The target is peptidoglycan-associated lipoprotein from Alphaproteobacteria.

Target sequence: MEDMDTQESLDAASEASLIYFGYDRYDLSSDARTGLQAQASWLQAHSSVKVTVEGHCDERGTREYNLALGDRRANSVKNYLVALGIDPSRIHTVSYGKERPAVTGTGATSWSMNRRGYTRVN

Starting nanobody, numbered sequentially along the chain: QVQLQESGGGLVQAGGSLRLSCAASGNLSRAQFKGWYRQAPGKEREFVAGITRTGTTDYADSVKGRFTISRDNAKNTVYLQMNSLKPEDTAVYYCAVVWGLYGTSYEFETYWGQGTQVTVSS

Structure prediction before any mutation:
Amino acid sequence: MEDMDTQESLDAASEASLIYFGYDRYDLSSDARTGLQAQASWLQAHSSVKVTVEGHCDERGTREYNLALGDRRANSVKNYLVALGIDPSRIHTVSYGKERPAVTGTGATSWSMNRRGYTRVN
Amino acid sequence: QVQLQESGGGLVQAGGSLRLSCAASGNLSRAQFKGWYRQAPGKEREFVAGITRTGTTDYADSVKGRFTISRDNAKNTVYLQMNSLKPEDTAVYYCAVVWGLYGTSYEFETYWGQGTQVTVSS
């Protein structure tokens, strides 16, 4: 049996490593928590892997405000994974605020997809 | 390739309700974003409502409190419940799905349905 410590393996187990947030919020929806349970199970099965949780925002608001909001989003994800039993030393956080959009443009579609937490395998 | 089929449109009196459905040929649980848009004659297509893969929803201000987006992943279907309809809601309504691989390349692709006419008489 071969374990794969790759982003592709994590994405397959969790159907992408993305969690979405509501406008100006950093709380986790029930579906987000279900997705994170799948991520935690994967991390437990791949015990040597470390990840970085990226926090991201849509374009609205200042860079400084969104940097802080992204940090709260990343930490919401980390805190939940830790509560599920993942060692905190395996989970790093970073906020990109609004500086790294997944979808460029203005409007609700882009904003919805940019308000996200992303779990990246190091 | 995802194919989308809208249904549920029609003629309704102001104050009435309609429920639109959008059935997909692919597994919608993997779509990152599912949404409804509308286009009235002589106007640009506008966002109405959307739901992300992890369940966060967004609405245009003009429909908040009256319209509800939902999904049934087992049926590969997204719905738009439209209550308290007004003549200004008259439009062709389109289902759209943003599908994509996530990771090193944010390669997202948007698929559109054919549209269904909603007409609200005064």

All structures and outcomes here are model predictions, not experimental measurements.

Problem: In round 1, what do R30V in the binder's CDR1 and R53P in CDR2 do?

Solution: Predicted affinity falls sharply, and the starting design remains the running best. No reliable pose emerges. R30 only grazes target E15, but R53 hydrogen-bonds to the backbone of target E15 and L18, which proline cannot do.

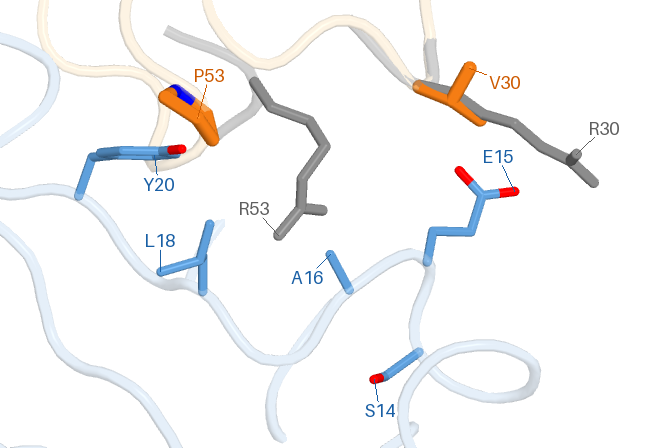
R53P and R30V overlaid on the earlier pose near target E15 and L18, with old side chains gray, new ones orange and target residues blue. These views use one predicted model apiece and draw its polar contacts as dashes; a bond that most other predictions lack is treated as absent in the text.

Problem: How does round 2 fare with S29E in CDR1 and G55E and T56A in CDR2?

Solution: The variant is predicted to bind far more weakly, with no dependable pose. The new glutamates replace residues skimming target E15 and D31, so like charges may repel. Alanine also shortens the side chain resting on target F21.

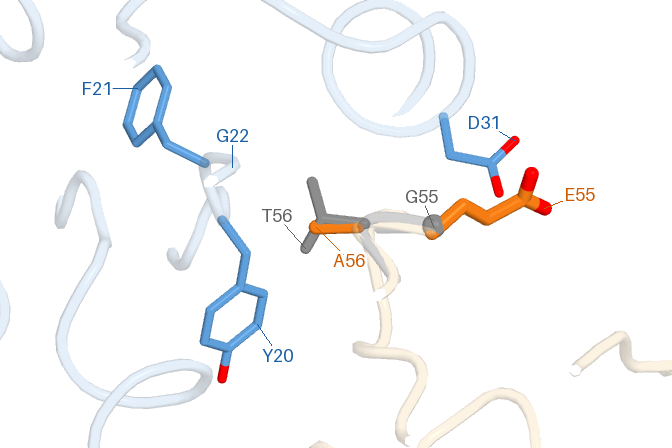
T56A and G55E overlaid on the earlier pose near target F21 and D31.

Problem: Round 3 combines R30N and F33L in CDR1 with D58R in CDR2. What happens?

Solution: Predicted binding is greatly reduced, and the pose is uncertain. Leucine replaces a ring lying against target T109, S112 and M113. Arginine puts a positive charge where D58 pairs with target R115. Either could hurt.

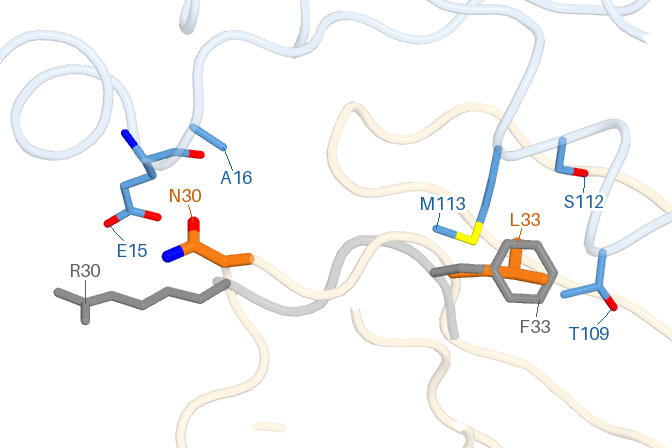
F33L and R30N overlaid on the earlier pose near target E15, T109, S112 and M113.

Problem: What about D58E alone in round 4?

Solution: Predicted binding is improved, making this the running best. E58 keeps the salt bridge to target R115 and trades a hydrogen bond with S112 for contact with A108. Its extra reach may let the binder settle better, since binder Y102 also gains contacts with target A102 and Y118.

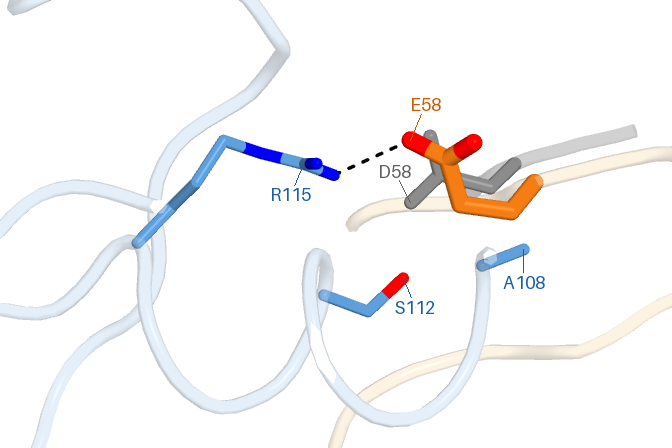
D58E with target A108, S112 and R115.

Problem: Round 5 pairs T56V with V98I and G103S in CDR3. Which way does it go?

Solution: Predicted affinity rises, and all three mutations carry forward. V56 swaps a hydroxyl for a methyl and touches target Y20 as well as F21, a plausible match for aromatic rings. I98 stays against target M113, while S103 meets target Q7 and Y118 and hydrogen-bonds to D11. Some contacts elsewhere lapse, and no single mutation can take the credit.

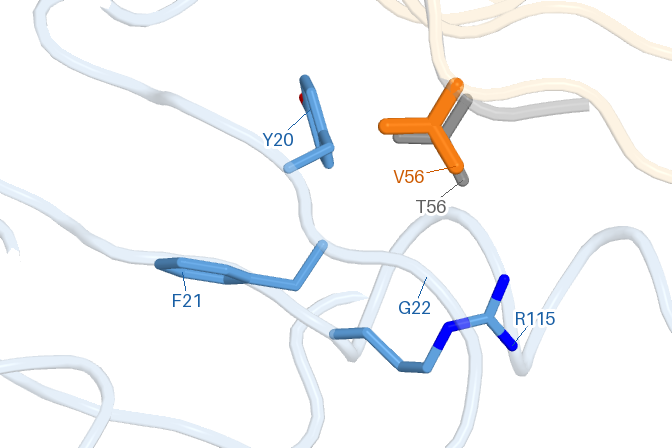
T56V with target Y20 and F21.

Problem: What follows from R53N, T54F and the CDR3 mutation L101T in round 6?

Solution: Predicted affinity drops steeply, leaving no trustworthy pose. In the starting design, T54 nestles among target I19, Y20, D31 and A32 and hydrogen-bonds to Y20's backbone. Phenylalanine is probably too bulky there, though shortening R53 may matter too. L101 has no lasting contact.

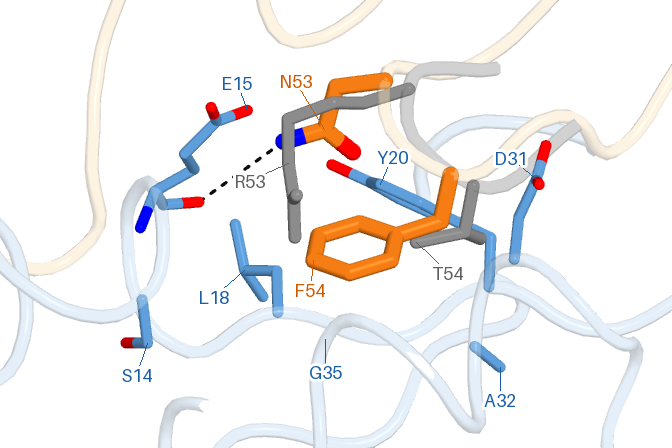
T54F and R53N near target E15, L18, Y20, D31 and A32.

Problem: How do G55F and the CDR3 mutation Y106K perform in round 7?

Solution: The pair is predicted to bind more weakly. F55 presses against target D31, and the salt bridge from binder framework R71 to D31 disappears, suggesting that the ring interferes. K106 loses tyrosine's faint contacts with target E54 and A102.

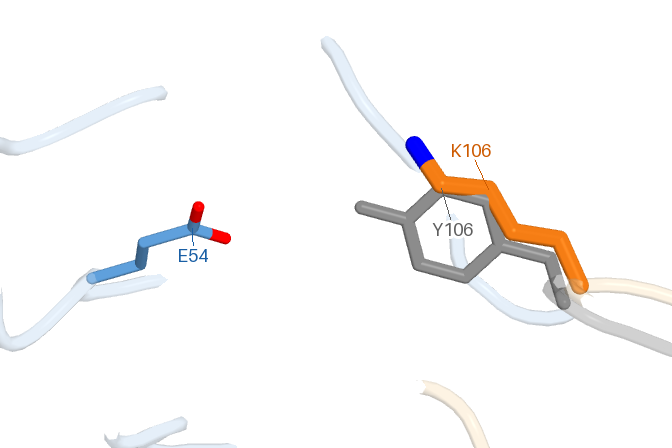
Y106K with target E54.

Problem: Round 8 adds a hydroxyl in CDR3 with F108Y. What is the effect?

Solution: Predicted binding is reduced, so round 5 remains the running best. Y108 keeps target A102 and M113 and adds V103, while binder Y102 loses contact with target Y118. These contacts do not clearly explain the decline.

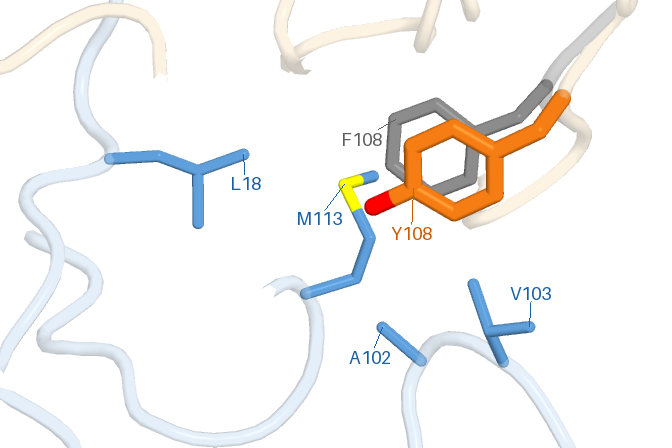
F108Y with target A102, V103 and M113.

Problem: What do T52I and T54S in CDR2, plus G100L in CDR3, do in round 9?

Solution: Predicted affinity falls a long way. I52 adds target S112 and M113, and L100 reaches target L18. But S54 retains only contact with target Y20 and loses threonine's hydrogen bonds. Binder V56 leaves the aromatic rings, and R71 loses its salt bridge. The new packing apparently cannot offset a loosened CDR2.

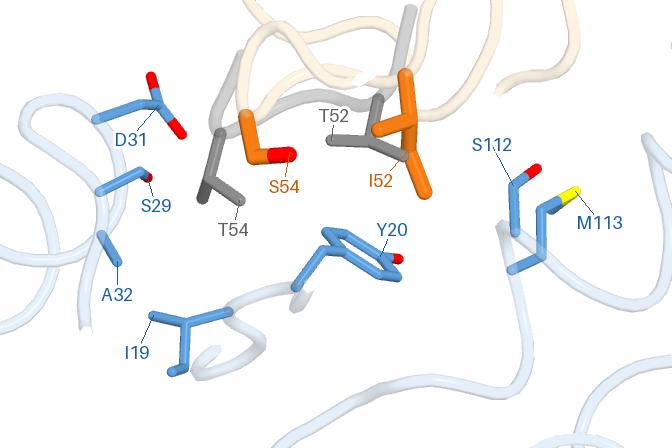
T54S and T52I with target I19, Y20, D31, S112 and M113.

Problem: And F108P in round 10?

Solution: Predicted binding is much reduced, with no credible pose. Proline removes the ring covering target A102 and M113 and constrains the backbone, either of which could unsettle CDR3.

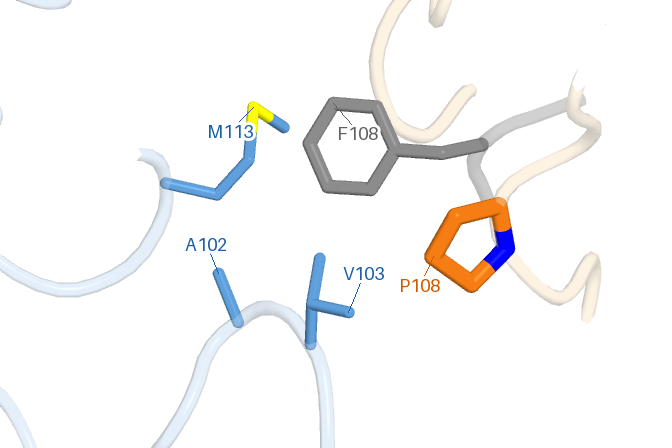
F108P overlaid on the earlier pose near target A102, V103 and M113.

Problem: Round 11 brings K34R in CDR1 and G100K and Y102R in CDR3. What results?

Solution: This variant is predicted to bind more tightly and becomes the running best. R102 gives up tyrosine's contacts with target L18, A102, R116 and Y118, but binder K100 and Y106 now lie against L18. Binder R53 trades its hydrogen bond to L18 for a salt bridge with target E15. Position 34 has no stable contact before or after. The rearrangement may explain the gain, but the mutations' shares are unknown.

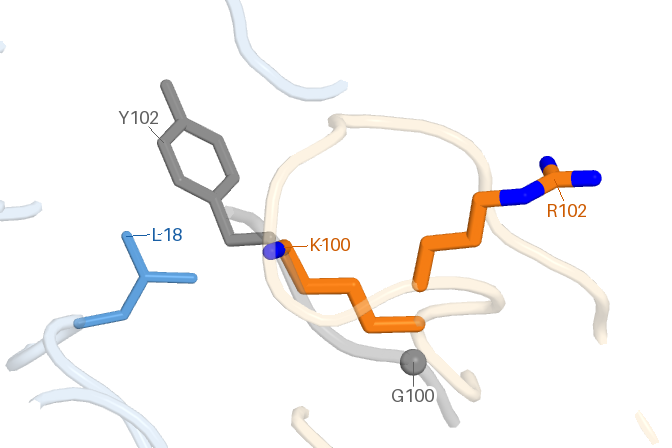
Y102R and G100K near target L18, with the old binder overlaid on the new pose.

Problem: What happens when round 12 changes CDR3 with T104E and F108G?

Solution: Predicted affinity plunges. T104's contacts with target M4 and Q7 vanish, as do F108's with target A102, V103 and M113. The pose moves, and binder K100 and Y106 leave target L18, suggesting that the loop has lost its supports.

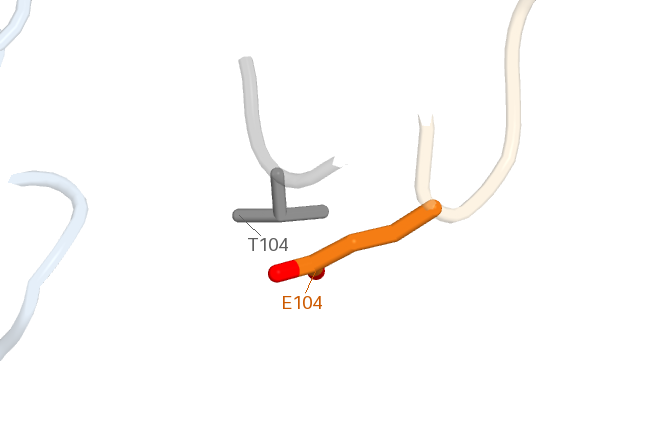
T104E with the old binder overlaid on the new pose and no target residue near enough to draw.

Problem: Round 13 revisits F108Y alongside its CDR3 companion W99I. How does the pair fare?

Solution: Predicted binding is improved, giving a new running best. Y108 keeps phenylalanine's partners, neither residue at 99 holds a target contact, and binder R53 loses its salt bridge. The contacts leave the gain unexplained. Since F108Y alone is unfavorable in round 8, W99I or the changed surrounding loop may make the difference.

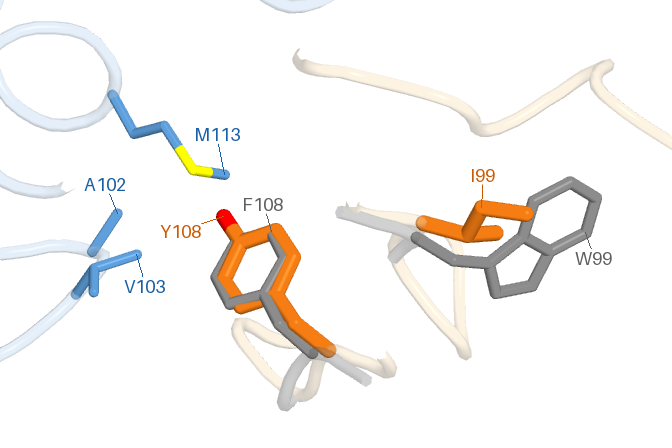
F108Y and W99I with target A102, V103 and M113.

Problem: What if round 14 restores two starting residues with E58D and S103G?

Solution: The variant is predicted to bind much more weakly. D58 contacts target A108 and T109 but misses R115, and G103 loses contact with target D11. The pose changes, pulling binder F33, T52 and T54 from some of their partners. This fits round 4's preference for glutamate, although both reversions may contribute.

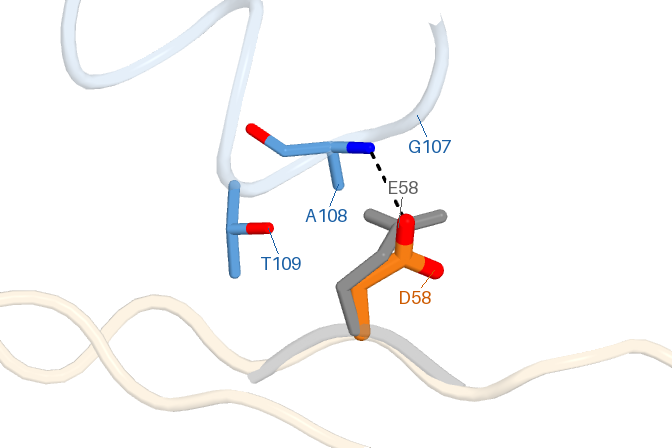
E58D near target A108 and T109, with the old binder overlaid on the new pose.

Problem: How does round 15 turn out with T54R and T104V?

Solution: Predicted affinity falls heavily, and no convincing pose is found. Arginine probably overfills T54's niche beside target I19 and A32. Valine keeps T104's shape but drops its hydroxyl near target M4 and Q7.

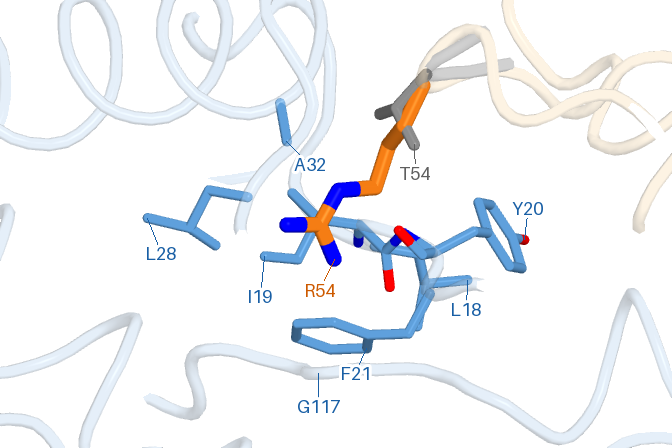
T54R overlaid on the earlier pose near target I19, Y20 and A32.

Problem: What do T54G, S103A and Y106W do in round 16?

Solution: Predicted binding is strongly reduced. G54 keeps only its backbone hydrogen bond to target S29. A103 still touches target D11, but W106 merely brushes target A102, losing tyrosine's contact with L18 and hydrogen bond to R116. Both loops seem to lose grip.

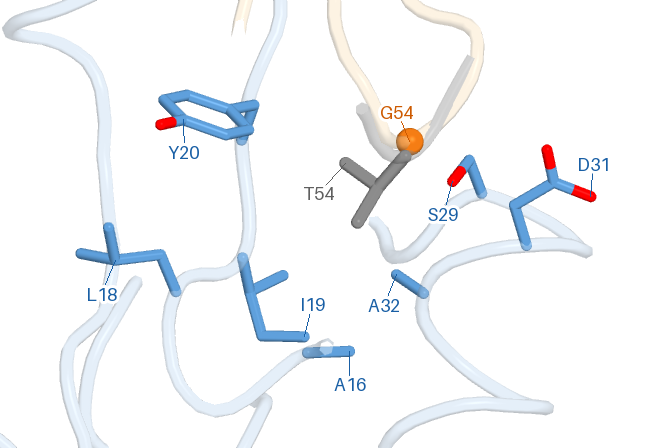
T54G with target I19, Y20, S29, D31 and A32.

Problem: Where do T54E and T104Y lead in round 17?

Solution: The pair is predicted to bind far more weakly, without a reliable pose. Glutamate brings bulk and negative charge beside target D31, while tyrosine may crowd target M4 and Q7.

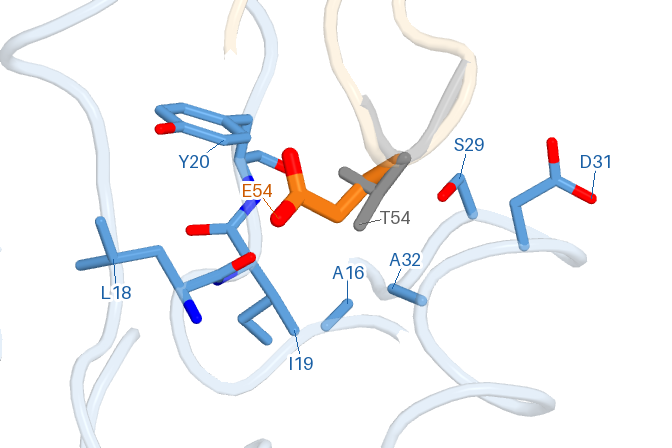
T54E overlaid on the earlier pose near target I19, Y20, D31 and A32.

The best design overall comes from round 13 and carries K34R, T56V, D58E, V98I, W99I, G100K, Y102R, G103S and F108Y. It is predicted to bind far more tightly than the start, with a confidently modelled interface.

Final sequence: QVQLQESGGGLVQAGGSLRLSCAASGNLSRAQFRGWYRQAPGKEREFVAGITRTGVTEYADSVKGRFTISRDNAKNTVYLQMNSLKPEDTAVYYCAVIIKLRSTSYEYETYWGQGTQVTVSS

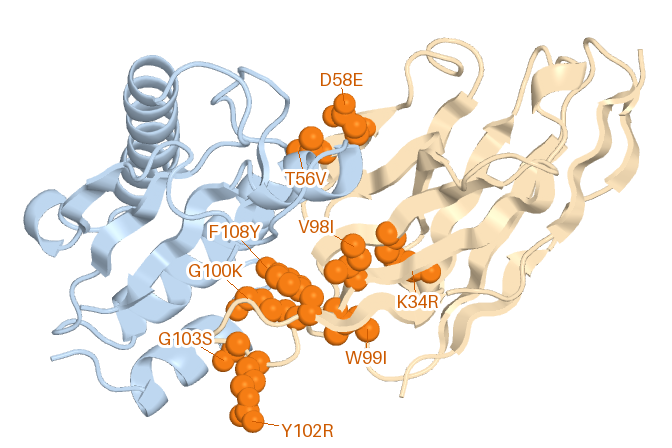
The final complex, with the target pale blue, the binder pale orange and mutated side chains as orange spheres.

Against this target, the predictions favor a closely fitted CDR2. Binder T54 supplies a small, branched side chain beside target I19, D31 and A32, with a hydrogen bond to Y20's backbone. Every variant replacing it fares far worse, though each carries other mutations. Nonpolar V56 suits target Y20 and F21, and R53 reaches target E15. Opposite charges pair binder E58 with target R115 and binder R71 with target D31.

The predictions also favor covering target M113 with binder F33, I98 and an aromatic ring at 108. Binder K100 and Y106 rest on target L18, with Y106 also bonding to R116, while the small, polar S103 and T104 meet target D11, M4 and Q7. The changes to avoid are resizing T54, adding bulk or negative charge at 55, shortening or reversing the acid at 58, and removing the ring at 108.